# Nanobody substitutions at the surface of Pedobacter HslJ

The surface under study is a stretch of β-strands on the heat shock protein HslJ from Pedobacter, together with a neighbouring loop and the edge of a helix. A 123-residue nanobody covers it, with CDR2 on the strands, CDR3 along the loop and helix, and CDR1 touching the loop. All structures here are computer models, and all effects on binding are predicted from those models rather than measured.

Target sequence, possibly a single domain of the protein: MKNLFFAFVIILGLSSCAKELDTATKNNSKWVLTEWPGRIMPTAAQATLNISEGNKIGGKAFCNTYGGNASFNGNSIQFSQLFSTKMFCNELAEAETKFTADLQSVNSGSVAGGKLSLMKDGQVLMVFSKAE

Starting nanobody: QVQLQESGGGLVQAGGSLRLSCAASERLSSLALVGWFRQAPGREREFLAQIFLWLDDTYYAESVKDRTTISRDNAKNTVYLEMNNLNADDTGIYFCAAERKTPVYSPEEYNYWGQGTQVTVSS

Co-folded model of the target and the binder:
């Protein structure tokens, strides 16, 4: 009896998170990387993630421009078919490589308070803030 | 290897417009970026405009953004540069350049340049 009420509250919480992620992906959104646990964040350049219609994604990986696809199913996210330009990026090359590798490893995400968290197996890899 | 051919240059009156074409030897869907540059006599090459073909995202040099448009036609494998309200400072050789889509794990690839087309603005 009373356990049923507690379970209902948990279900509502999960629905709210899924709705916010769907809204972010449906409305053509632009995001800037602001937290990158375990990595050194370059200060002279930005990494971005633009989510566009048709599940196309792309942006800046600090120096080079990158693109690819995303699939969304609830909180599950997968980035695929990543490509980039290949100009010489000096000190930014290592960060660029790790950024695209981290994107490819993502399998879930959530949106809360204007922040997009991308995760692998429940571990936050990257946090983006909404740009516009 | 990608081959680019510019066309549409020539003599233009001051206050007029130009429309340049950059024809690619590959489908535009294989390219990531196409950009336009120019080189005036005695000056260094300057960036004018680029398009990220995957997202149709455009970027323009501040000095020309109010009178310049970059666009594409996939069926013709061609990217265009339109520029209005020309003046003598717009005289120069106009180049297009492209970068291919390269899988992020692949070896480094090359960027590619056209041979250039002359634009001369007369008063």
């Amino acid at each position: 009896m009373k356990n049923l009420f507690f379970a209902f509250v948990i279900i509502l919480g999960l629905s709210s998170c899924a709705k916010e992620l769907d809204t972010a992906t449906k409305n053509n959104s632009k995001w800037v990387l602001t937290e990158w646990p375990g990595r050194i964040m370059p200060t002279a350049a930005q990494a971005t993630l633009n989510i566009s219609e048709g599940n196309k994604i792309g942006g800046k990986a600090f120096c080079n421009t990158y693109g690819g696809n995303a699939s969304f199913n609830g909180n599950s996210i997968q980035f695929s078919q990543l490509f980039s330009t290949k100009m010489f990026c000096n000190e930014l090359a290592e960060a660029e490589t790790k950024f695209t590798a981290d994107l490819q490893s993502v399998n879930s995400g959530s949106v809360a308070g204007g922040k997009l968290s991308l995760m692998k197996d429940g571990q936050v890899l990257m946090v983006f803030s909404k740009a516009e | 290897q990608v081959q680019l051919q510019e066309s549409g240059g020539g003599l233009v009156q001051a206050g007029g417009s130009l429309r340049l074409s950059c024809a690619a030897s590959e489908r535009l869907s294989s390219l990531a970026l196409v950009g336009w540059f120019r080189q005036a006599p005695g000056r260094e090459r300057e960036f004018l405009a680029q398009i990220f073909l995957w997202l149709d995202d455009t970027y323009y040099a501040e000095s020309v953004k109010d009178r310049t448009t970059i666009s594409r036609d996939n069926a013709k494998n061609t990217v265009y540069l339109e520029m209005n309200n020309l003046n003598a400072d717009d005289t120069g050789i106009y180049f297009c350049a492209a970068e291919r889509k390269t899988p992020v794990y692949s070896p480094e690839e090359y960027n590619y340049w056209g041979q250039g087309t002359q634009v001369t603005v007369s008063s």

Numbering is sequential along each chain and follows no antibody scheme. All substitutions are in the binder. Each mutant is made from, and compared with, the working design, meaning the best one up to that point.

## W54→Y and V104→W

Here W54→Y in CDR2 and V104→W in CDR3 together lower predicted binding. Y54 keeps most of the tryptophan's packing and hydrogen-bonds to target N69, but loses the bond to the target I57 backbone. W104 trades contact with target F83 for target Q104. Either loss could outweigh a new salt bridge from binder D57 to target K30. The starting design is retained.

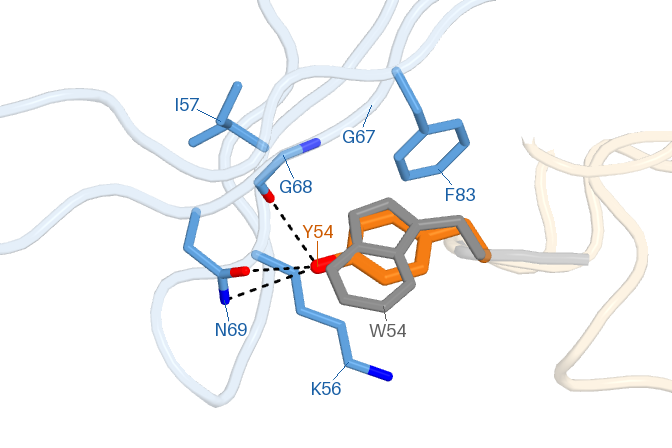
W54→Y beside target K56, I57, G68, N69 and F83, with the old side chain gray, the new one orange and target residues blue. Here and below, any dashes link polar atoms that lie close in one sampled model; only those that persist from model to model count as bonds in the text.

## A32→K

Carrying A32→K in CDR1, the binder is expected to attach much less firmly. The alanine only grazes target F83 and T85, and the mutant has no reliable pose. A long, charged side chain may not fit there, and the substitution is dropped.

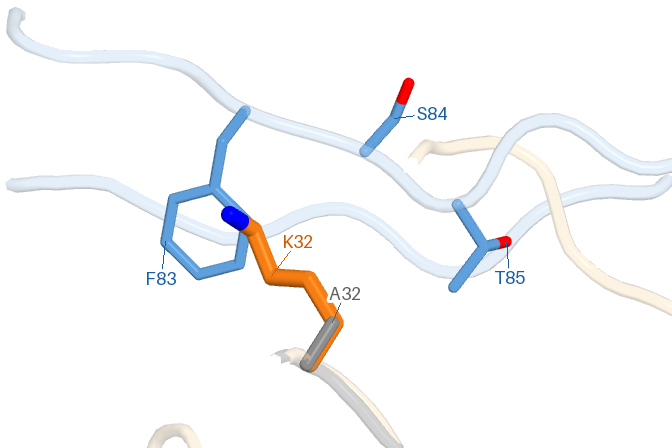
A32→K laid onto the earlier design's pose, with target F83, S84 and T85.

## Y110→P

The CDR3 mutant Y110→P is predicted to bind more tightly and becomes the working design. Neither residue makes a lasting contact with the target, but binder E108 now packs against target F88. Proline restricts the backbone, so it may help indirectly by holding CDR3 in a suitable shape.

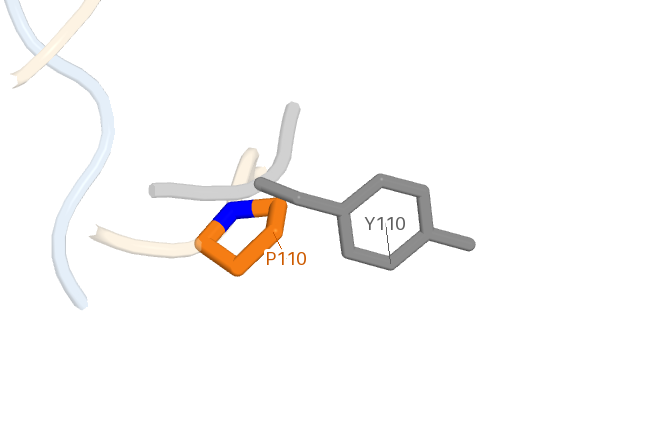
Y110→P, with no target residue close enough to be drawn.

## L33→V and P107→T

For predicted binding, L33→V in CDR1 with P107→T in CDR3 is about neutral. The shorter V33 still meets target T85 but no longer T65, and T107 loses the proline's marginal contact with target K86. Binder E108 leaves target F88, while binder E99 and P103 gain hydrogen bonds with target K86. These changes may cancel, and neither substitution is kept.

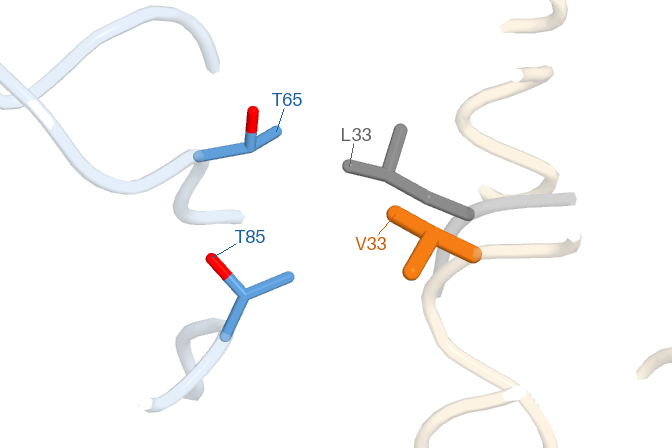
L33→V beside target T65 and T85.

## D57→H

Here D57→H in CDR2 keeps predicted binding roughly steady. Packing against target N50 replaces the aspartate's hydrogen bond to it, and binder F52 loses contact with target Y66. That hydrogen bond appears dispensable, but histidine offers no advantage, so D57 stays.

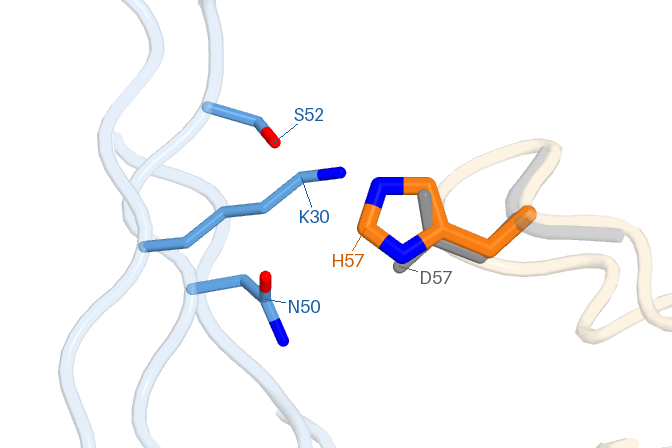
D57→H beside target K30, N50 and S52.

## V104→S

With V104→S in CDR3, the modelled binder attaches less firmly. Serine preserves the backbone hydrogen bonds with target L82 and K86 and still touches L82, but loses the valine's packing against target F83 and T100. Binder L33 also leaves target T65. A small polar side chain probably covers this largely nonpolar patch too poorly, and valine is retained.

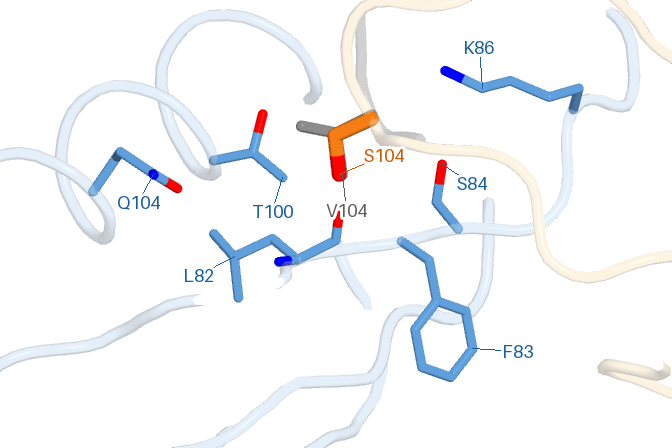
V104→S among target L82, F83, K86 and T100.

## E99→Q and R100→M

The CDR3 mutant with E99→Q and R100→M is probably indistinguishable from the working design in predicted binding. Q99 keeps the packing on target T85, adds a hydrogen bond to it and reaches target M87. M100, like the arginine, only skims target S84 and T85, while binder Y105 gains a hydrogen bond to target Q104. The added contacts bring no clear benefit, and the pair is not adopted.

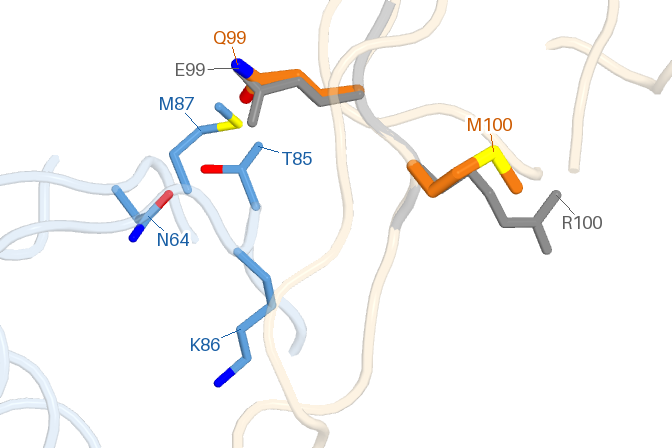
E99→Q and R100→M near target N64, T85, K86 and M87.

## L55→Y and V104→R

The combination of L55→Y in CDR2 and V104→R in CDR3 is predicted to be strongly detrimental. Y55 hydrogen-bonds to the backbone of target I57 and G58 but gives up the leucine's packing on K56 and I57. R104 retains only the contact with target T100, losing the packing on L82 and F83 and the backbone bonds. Binder W54 and D57 lose hydrogen bonds too, and new contacts with target T85 and K86 do not compensate. Arginine seems ill suited to the nonpolar patch, although tyrosine may share the cost. Both are discarded.

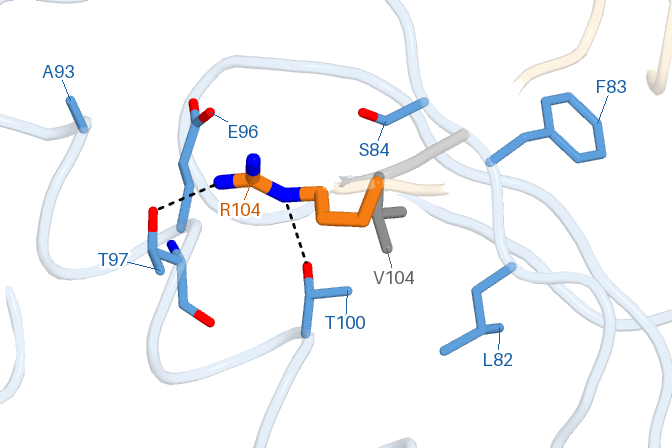
V104→R near target L82, F83, E96 and T100.

## F52→L and P103→R

Here F52→L in CDR2 and P103→R in CDR3 sharply lower predicted binding. In the working design, F52 packs against target T65, Y66 and F83, while P103 lightly touches target L82, F83 and K86. The mutant cannot be placed with confidence, so the loss of the aromatic ring and the loss of the rigid proline both remain possible causes. Neither substitution is kept.

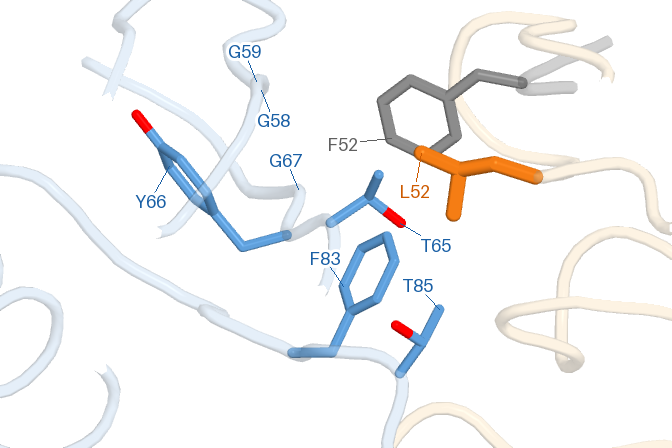
F52→L beside target G58, T65, Y66 and F83.

## L55→P

Carrying L55→P in CDR2, the binder is predicted to hold the target far less firmly. Leucine lies against target K56, I57 and G58, whereas the proline mutant yields no dependable binding geometry. Proline may both remove that packing and distort the turn that carries binder W54. Leucine stays.

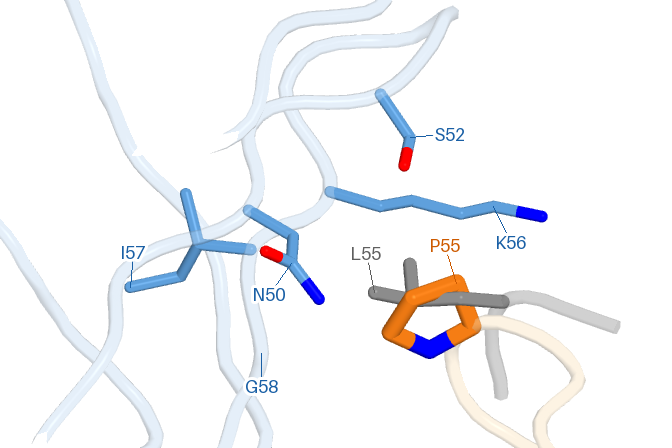
L55→P beside target K56, I57 and G58.

## D57→E and N111→G

The mutant with D57→E in CDR2 and N111→G in CDR3 is computed to bind more tightly and becomes the working design. The longer E57 keeps the hydrogen bond to target N50 and adds a salt bridge with target K30. G111 brushes target M87, whereas the asparagine has no persistent contact. Binder E99 also packs against M87, and binder F52 leaves target Y66. Charge pairing or a better-fitting CDR3 could explain the gain, and this mutant does not separate them.

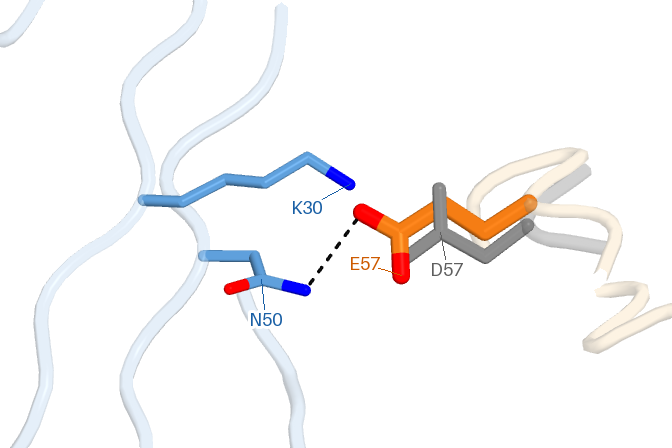
D57→E beside target K30 and N50.

## F52→R and S106→T

For predicted binding, F52→R in CDR2 with S106→T in CDR3 is highly detrimental. R52 still touches target T65, but loses the ring's packing on G58 and F83 and sits close to the like charge of target K60. Binder L33 also leaves T65. T106 preserves the backbone hydrogen bond to target K86, which makes arginine the likelier cause, though it is not tested alone. The pair is dropped.

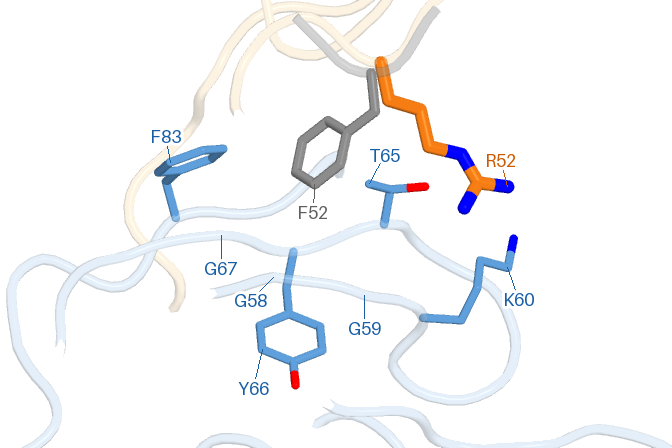
F52→R among target G58, K60, T65 and F83.

## K101→M and G111→I

Here K101→M and G111→I, both in CDR3, lower predicted binding. Methionine packs against target F83 as the lysine does. I111 loses the glycine's light contact with target M87, and binder E109 loses its backbone pairing with target K86. A branched residue may disfavor a loop shape that glycine allows, although an effect of M101 cannot be excluded. The working design is unchanged.

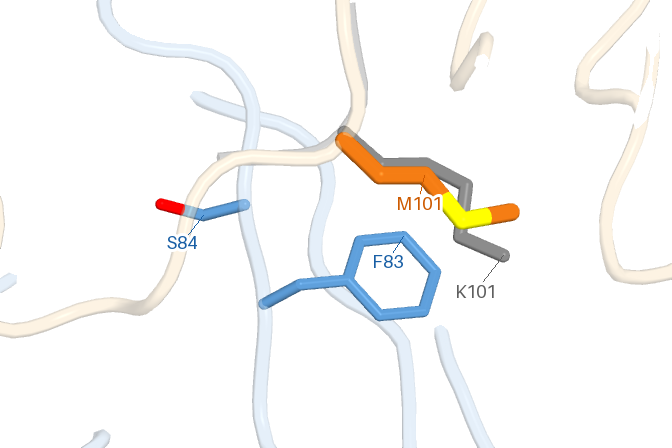
K101→M beside target F83 and S84.

## E57→D

With the CDR2 reversion E57→D, the binder is expected to attach about as firmly. Aspartate also forms the salt bridge with target K30, though it lacks the hydrogen bond to target N50, and binder F52 regains target Y66. Since either acid serves, the earlier gain probably owes more to N111→G than to D57→E. E57 is retained.

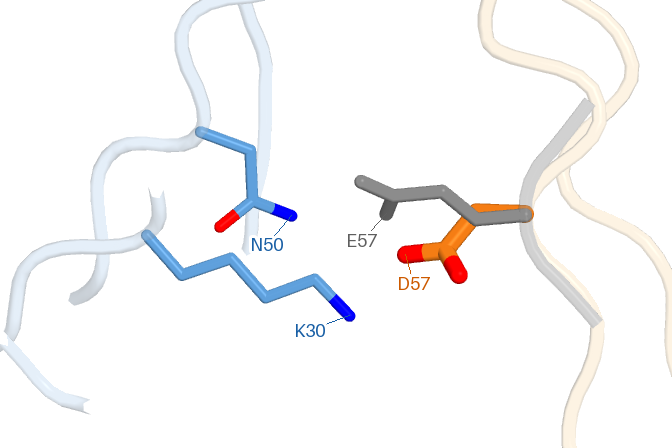
E57→D beside target K30 and N50.

## R100→E and G111→N

The CDR3 mutant with R100→E and G111→N is predicted to bind much more loosely. E100 loses the arginine's slight contact with target S84 and T85, and N111 no longer touches target M87. Binder L33 leaves target T65, binder E108 leaves target F88, and binder E109 again loses its backbone pairing with target K86. New contacts from binder A32, F52 and E99 do not offset this. The pattern fits a preference for glycine at 111, but the charge reversal at 100 may also contribute. Neither is adopted.

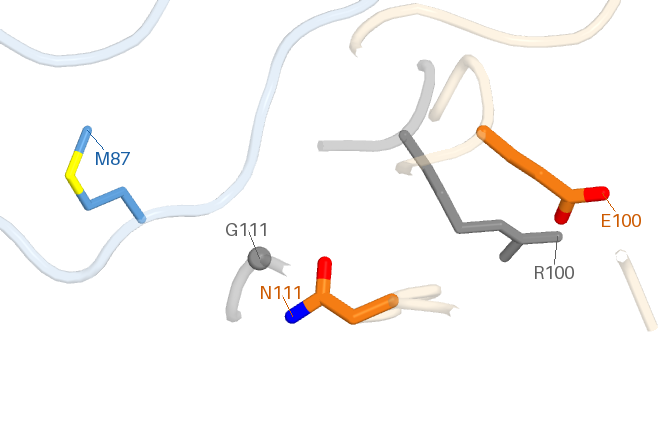
R100→E and G111→N, with target M87.

## Y105→I and E108→T

Together, Y105→I and E108→T in CDR3 are approximately neutral for predicted binding. Isoleucine loses the tyrosine's hydrogen bond to target Q104, while threonine packs against target F88 as glutamate does. Neither that bond nor the charge at 108 appears essential, and the working design stands.

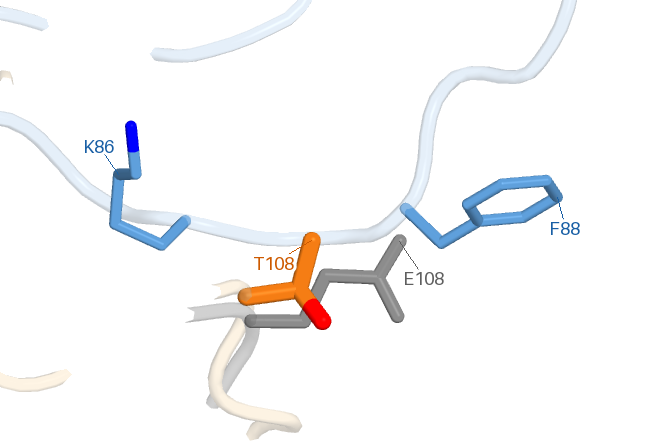
E108→T beside target K86 and F88.

## T102→I

Here T102→I in CDR3 leaves predicted binding about level. Both β-branched residues pack against target K86 and pair through their backbone with target S84. The threonine hydroxyl therefore seems to matter little, but isoleucine adds no clear benefit and is not carried forward.

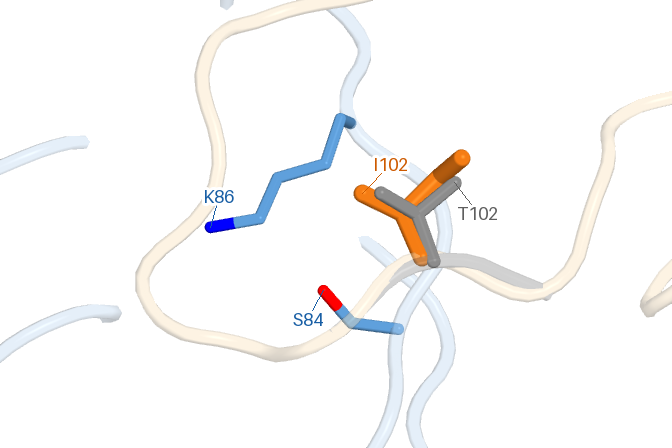
T102→I beside target S84 and K86.

## S106→P

Carrying S106→P in CDR3, the binder is expected to attach far less firmly. Proline packs against target K86 but loses the backbone hydrogen bond that both serine and threonine make to it. Binder E109 also loses its pairing with K86, and binder E99 leaves target M87. Proline's constrained backbone, which lacks an amide hydrogen, probably disrupts this stretch of the loop. Serine is retained.

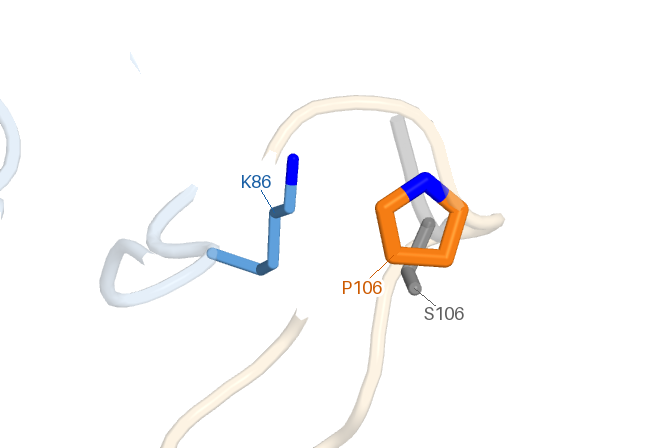
S106→P beside target K86.

## The resulting design

The best design overall carries D57→E, Y110→P and N111→G. It is predicted to bind far better than the starting nanobody, and its interface is modelled with confidence.

Final nanobody: QVQLQESGGGLVQAGGSLRLSCAASERLSSLALVGWFRQAPGREREFLAQIFLWLDETYYAESVKDRTTISRDNAKNTVYLEMNNLNADDTGIYFCAAERKTPVYSPEEPGYWGQGTQVTVSS

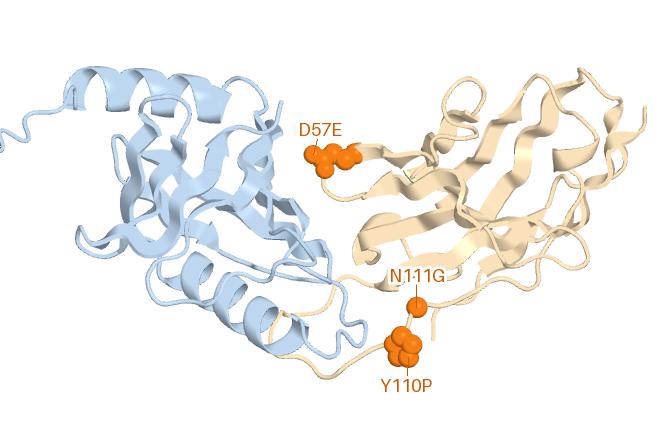
The whole final complex, with the target pale blue, the binder pale orange and the side chains that differ from the start shown as orange spheres.

## What the predictions favor on HslJ

On the strands, the predictions favor large hydrophobic residues in CDR2. Binder F52 and W54 both pack against target F83, W54 hydrogen-bonds to the backbone of target I57 and G68, and L55 covers target K56, I57 and G58. The preference for F52 and W54 rests on double mutants and is less certain. Either acid at binder position 57 can pair with target K30, though histidine is also tolerated.

Along the target loop, CDR3 does best with a compact nonpolar residue at 104, where valine meets target L82, F83 and T100. It also appears to need a backbone free to hydrogen-bond with target S84 through position 102 and with target K86 through positions 104, 106 and 109. Proline at 110 and probably glycine at 111 help despite making little or no contact, presumably by shaping the loop. Binder positions 33, 99, 102, 105, 107 and 108 tolerate the alternatives tried.

The predictions disfavor lysine at binder position 32, proline at 55 or 106, and serine at 104. On the weaker evidence of double mutants, they also argue against a positive charge at 52 beside target K60, bulky residues at 104, and replacing the glycine at 111.